# Substitutions in a nanobody against a bacterial UPF0033 protein

The target is a bacterial UPF0033 domain-containing protein.

Target sequence: MDRPAAPKTHEIDITGEVCPMTFVRTKLLIERAHSGDLVAVRLKGTEPLKNVPRSARALGHHVLSLERESGEGEFGVHRLVIQKA

Starting nanobody, numbered sequentially along its chain: QVQLVESGGGLVQAGGSLRLSCAASGFISSILRMNWFRRAPGKEREFVAAINIVVGSTFYTDSVQGRFTISRDHAKNTVSLQMNSLRPEDTAVYYCAATTLEGIRFKDYWGQGTRVTVSA

Computed backbone of the complex, before any changes:
Amino acid sequence: MDRPAAPKTHEIDITGEVCPMTFVRTKLLIERAHSGDLVAVRLKGTEPLKNVPRSARALGHHVLSLERESGEGEFGVHRLVIQKA
Amino acid sequence: QVQLVESGGGLVQAGGSLRLSCAASGFISSILRMNWFRRAPGKEREFVAAINIVVGSTFYTDSVQGRFTISRDHAKNTVSLQMNSLRPEDTAVYYCAATTLEGIRFKDYWGQGTRVTVSA
């Protein structure tokens, strides 16, 4: 149908959250987005780093990248980029 | 850090075709999406088409769907917009834009634009 604007970009920081709010907040943002929008998620921790990308893929979205921020440990802060399908 | 140069604009009669190109240079590995926008005289810039560089998905505004095709040439870091069945309403300056992720924020880079005039 009519799409009045360009595919947009969205950013969210969930480094202060614990499961399940890590994915819940991310999912709610993605639900408000439109097909083709990009979402950057700042996240950390063993569980969110495994579960948030996996859950986004399970919902049919494209995980474009997952990169650790400079100076962070293995389970430190990362940036996840998703394209909503 | 990303430079974009559009080309291919010109004057064409209604019903005709034109192919625009956008060449990217600089830090092109950061580009996630290439876009075309246009601005008609006296109007605000509007979205035309986009292509996701990573997955190849394409998006179009309703008024150009079925008439315009965005594509990418990986070998030349060039994105093209094939415009068919042109109408006077398509008259505008067309801008190429690149969406990058730099640090934790998305950033857009813009070309200078190329003028397209569609005569009746």

Nothing here is measured at the bench: all structures and effects on binding are computed predictions.

## Round 1: F59R

F59R against the starting design: the predicted advantage goes to the variant, which becomes the incumbent. In the binder's CDR2, F59 rests against target loop residues P7, S35 and G36. Arginine keeps the P7 contact and hydrogen-bonds to the target backbone at P4 and A5. These bonds, which phenylalanine cannot make, plausibly outweigh the cost of lying against the target's like-charged R3.

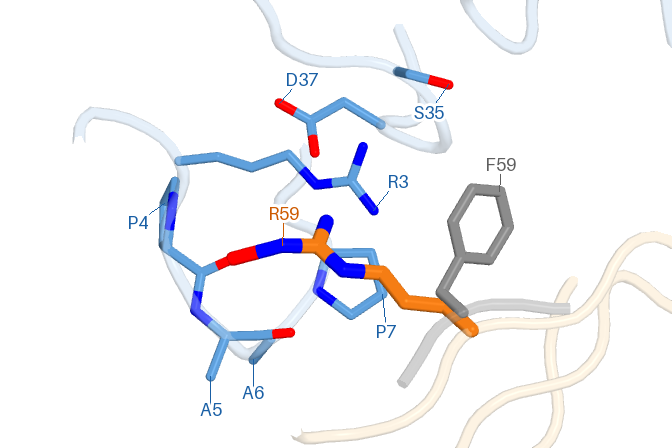
F59R beside target R3 to P7, S35 and D37, with the old side chain gray, the new one orange and the target's residues blue. These views use one predicted model apiece and draw its polar contacts as dashes; a bond that most other predictions lack is treated as absent in the text.

## Round 2: V55N+R105K

Should the binder carry V55N+R105K, its predicted affinity rises, and both substitutions are carried forward. In CDR2, position 55 trades contact with target H62 for a hydrogen bond to target Q83. In CDR3, lysine preserves arginine's salt bridge to target E11. The new hydrogen bond may help, but neither substitution can be credited separately.

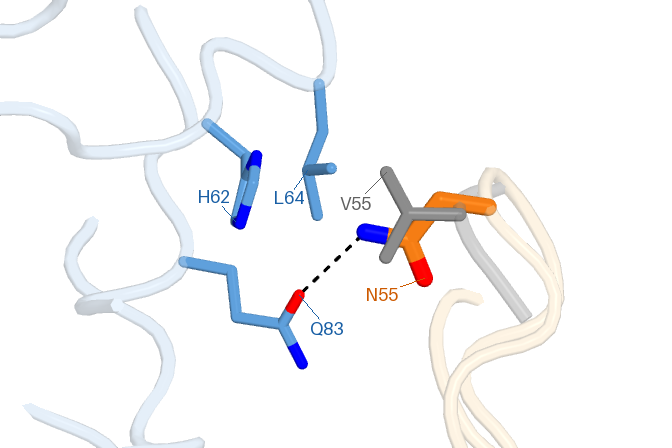
V55N with target H62, L64 and Q83.

## Round 3: R59L

Assessed with R59L, the binder is predicted to underperform the incumbent. The incumbent's R59 hydrogen-bonds to the target backbone at P4, A5 and now S35, whereas leucine offers only nonpolar contact with P7. Losing those bonds is the likely cost, although binder K105 also loses its salt bridge to target E11.

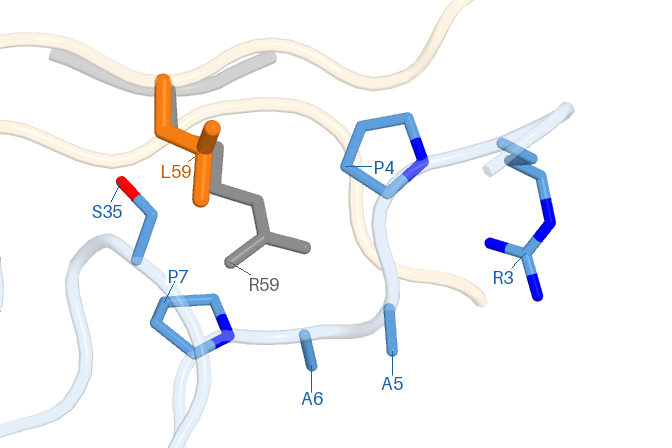
R59L with target R3 to P7 and S35.

## Round 4: K105S

K105S against the incumbent: predicted binding favors the incumbent. The CDR3 lysine pairs with E11 on a target strand, while serine only grazes it. A short, neutral side chain presumably lacks both the reach and the charge to engage this carboxylate.

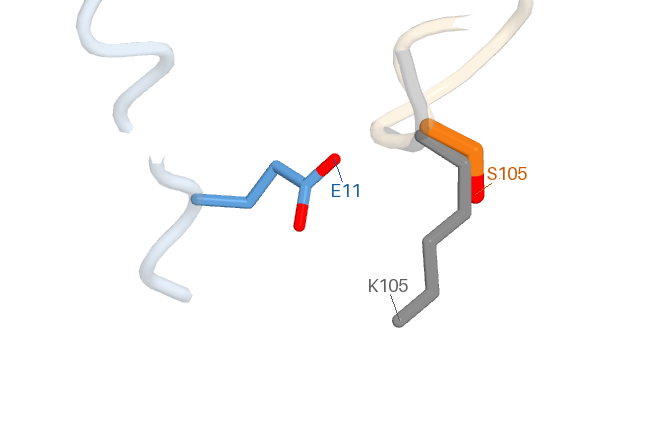
K105S with target E11.

## Round 5: V54Y

Should the binder carry V54Y, its modelled affinity falls sharply. Valine and tyrosine at this CDR2 position both lie against target L64, so the contacts do not explain the loss. The site may simply accommodate a small aliphatic group better than a bulky ring.

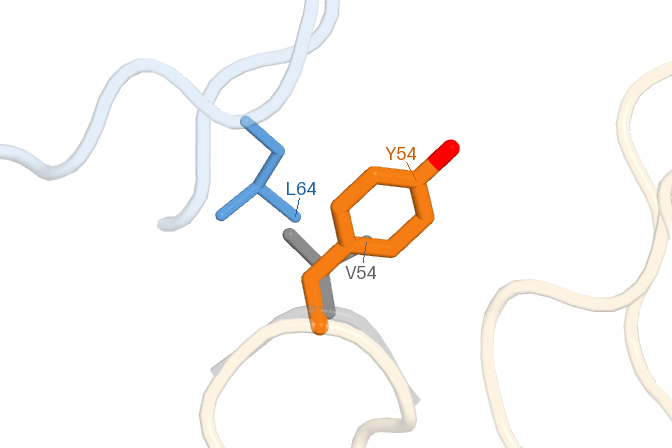
V54Y with target L64.

## Round 6: R59S

With R59S, the binder is predicted to fall far short of the incumbent. Serine forfeits arginine's hydrogen bonds to the target backbone and scarcely reaches target P7, and the binder's K105 salt bridge again disappears. Leucine keeps the P7 contact and suffers less, suggesting that position 59 contributes through both packing and hydrogen bonding.

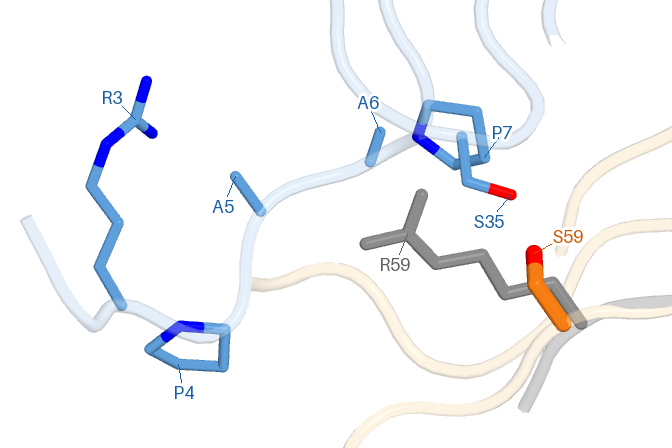
R59S with target R3 to P7 and S35.

## Round 7: K105N

Between K105N and the incumbent, the computed advantage lies with the incumbent. The salt bridge to target E11 gives way to a marginal contact. As with serine, polarity alone seems a poor replacement for a long, positively charged side chain in this version of CDR3.

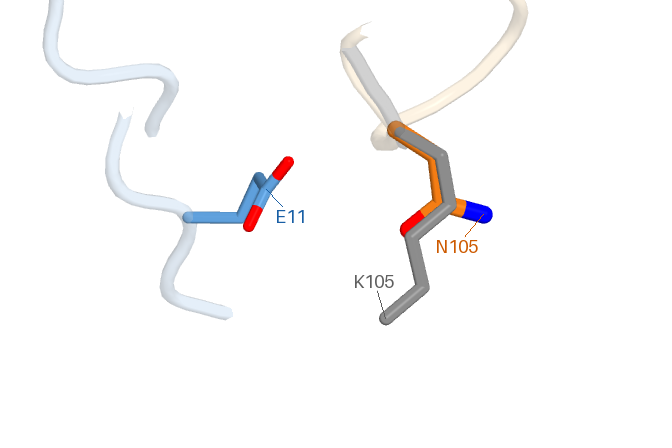
K105N with target E11.

## Round 8: N52H

If the binder takes N52H, its affinity is expected to fall. In CDR2, N52 hydrogen-bonds to target Q83. Histidine retains that bond, adds another to the target's G36 backbone, and presses against L38 and Q83. These richer contacts do not account for the decline, though the ring may be awkward to fit.

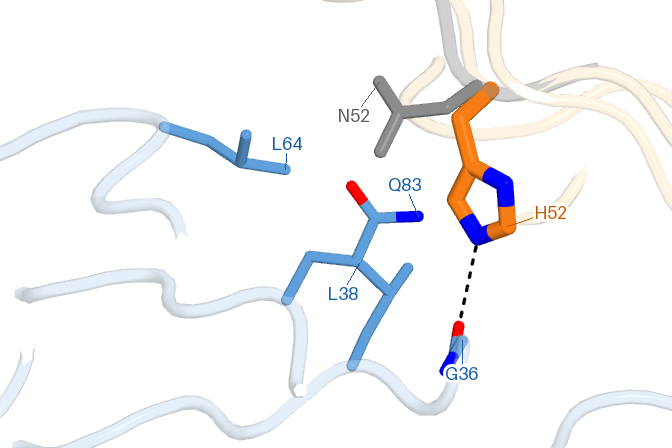
N52H with target G36, L38, L64 and Q83.

## Round 9: N52S+I104P

Assessed with N52S+I104P, the binder underperforms the incumbent by a wide predicted margin. Position 52 switches its hydrogen bond from target Q83 to E11. In CDR3, I104 lies against target R42, whereas proline meets target L64 and makes a backbone hydrogen bond with S65. The binder shifts on the target and loses its K105 salt bridge, a probably costly rearrangement that either substitution could cause.

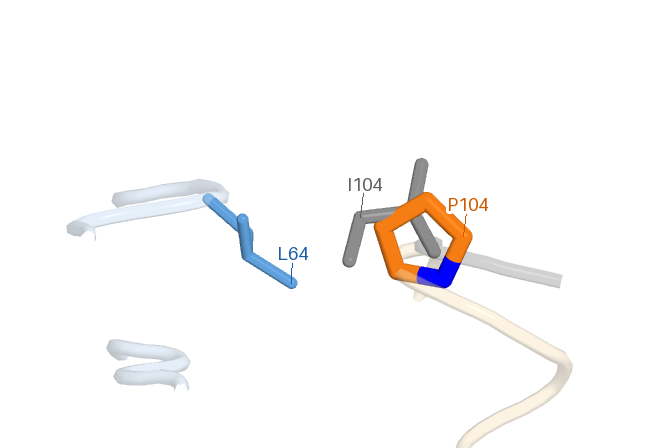
I104P near target L64, with the old binder laid onto the new pose.

## Round 10: R33K+N55T

R33K+N55T against the incumbent: a large predicted advantage to the incumbent. Beforehand, R33 in CDR1 hydrogen-bonds to the target's P7 backbone and contacts P7 and L38, while binder N55 bonds to target Q83. The variant cannot be placed reliably on the target, so its contacts are unknown, and this round alone cannot apportion the loss.

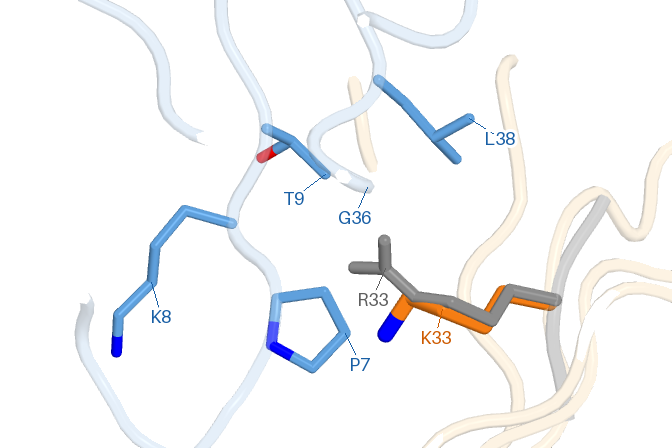
R33K near target P7, K8, T9, G36 and L38, with the variant laid onto the earlier design's pose.

## Round 11: I104L

Should the binder carry I104L, its predicted affinity holds roughly steady, and the incumbent stays. Leucine keeps isoleucine's contact with target R42 and extends to E11, D13 and A40. Binder K105 meanwhile loses its salt bridge, so gain and loss may cancel.

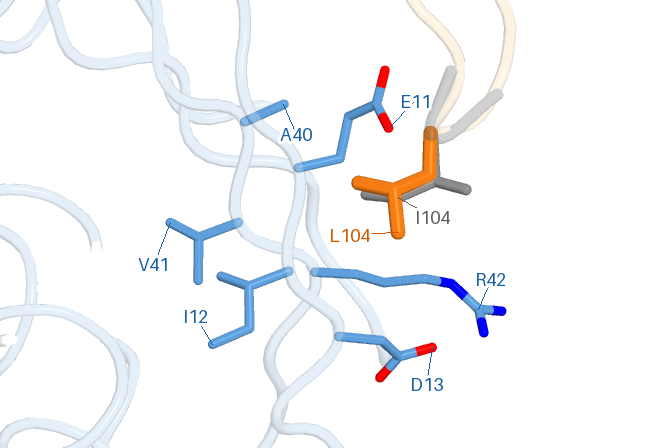
I104L with target E11 to D13 and A40 to R42.

## Round 12: I104M

With I104M, the binder is predicted to outperform the incumbent and replaces it. Where isoleucine meets only target R42, methionine lies along A40, V41 and R42 and reaches R79. Its flexible, unbranched chain may fit these strands better than either branched residue. The gain comes despite binder K105 losing its salt bridge and binder F106 losing contact with target V39.

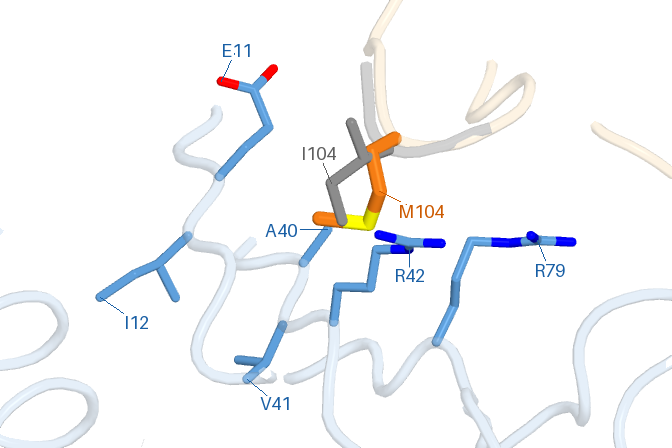
I104M with target E11, I12, A40 to R42 and R79.

## Round 13: G103E

G103E against the new incumbent: a predicted tie, so glycine stays. This CDR3 glycine only brushes target R79, and glutamate finds no lasting partner despite that nearby positive charge. Binder F106 regains contact with target V39, without evident benefit.

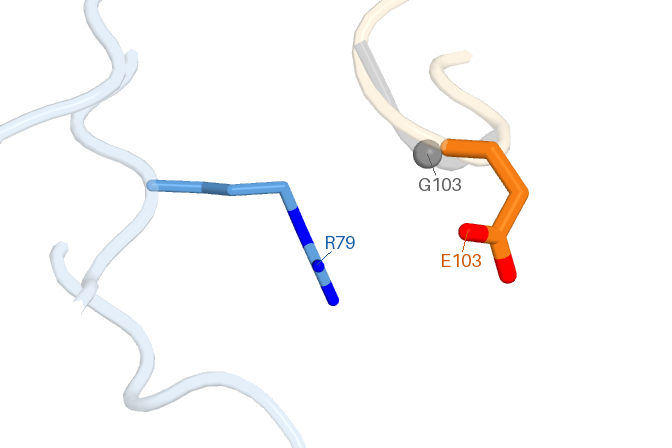
G103E with target R79.

## Round 14: N55L

If the binder takes N55L, its modelled affinity changes little, and asparagine is retained. Leucine exchanges the hydrogen bond to target Q83 for packing against H62, L64 and Q83. Nonpolar contact apparently compensates for the lost polar bond.

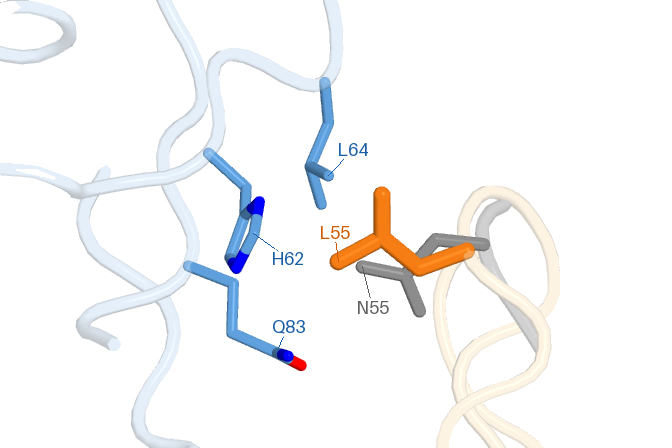
N55L with target H62, L64 and Q83.

## Round 15: N55T

Assessed with N55T, the binder is predicted to perform like the incumbent, which stands. Threonine preserves the hydrogen bond to target Q83 and adds contact with H62. This tolerance points to R33K as the likely cause of the loss in round 10, although the background now includes M104.

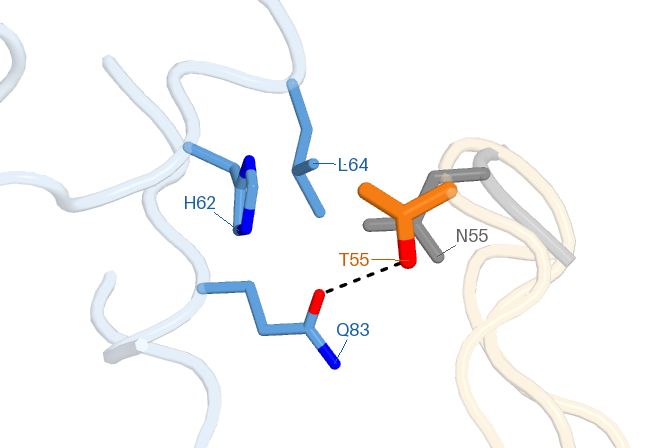
N55T with target H62, L64 and Q83.

## Round 16: L101Y

L101Y against the incumbent: predicted binding strongly favors the incumbent. In CDR3, L101 touches target A40, and tyrosine also reaches R79 and V81. Binder F106 gains contact with target V81, but binder M104 loses target A40 and V41. The larger ring may therefore disturb the methionine's fit.

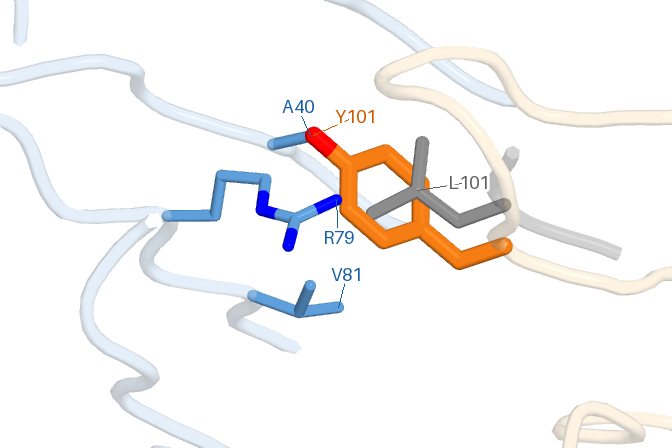
L101Y with target A40, R79 and V81.

## The final design and the target's preferences

The best design is the incumbent from round 12, V55N+F59R+I104M+R105K. It is predicted to bind far better than the start, and its interface is modelled with confidence.

Final sequence: QVQLVESGGGLVQAGGSLRLSCAASGFISSILRMNWFRRAPGKEREFVAAINIVNGSTRYTDSVQGRFTISRDHAKNTVSLQMNSLRPEDTAVYYCAATTLEGMKFKDYWGQGTRVTVSA

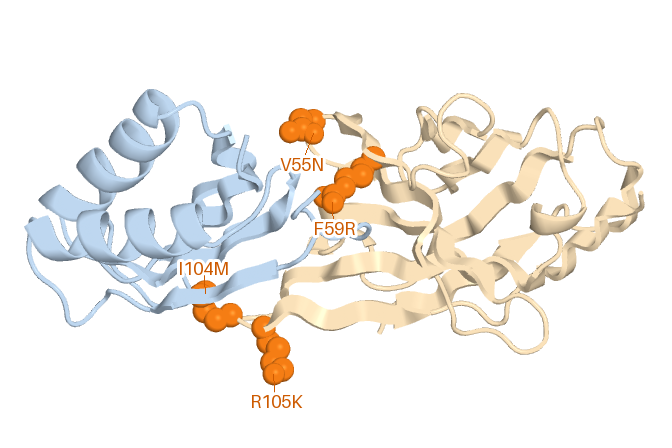
The whole final complex, with the target pale blue, the binder pale orange and side chains that differ from the start as orange spheres.

At the target's N-terminal loop, the predictions favor arginine at binder position 59, where it can cover target P7 and donate hydrogen bonds to the backbone. Arginine probably matters at position 33 for similar reasons. Along the target strand bearing A40 to R42, they favor flexible methionine at binder position 104, with leucine over tyrosine at 101. Lysine is preferred to serine or asparagine at 105 when tested alongside I104, although its salt bridge is absent from the final design.

Near target L64 and Q83, the predictions favor compact residues, binder N52 and V54, while position 55 accepts asparagine, threonine or leucine. Binder L32, F47, A50, S57 and F106 also form the interface, but their preferences are untested. The changes to avoid are larger rings at 52, 54 and 101, shorter side chains at 59, the N52S+I104P pair and probably R33K. Added contacts alone are a poor guide to predicted affinity for this target.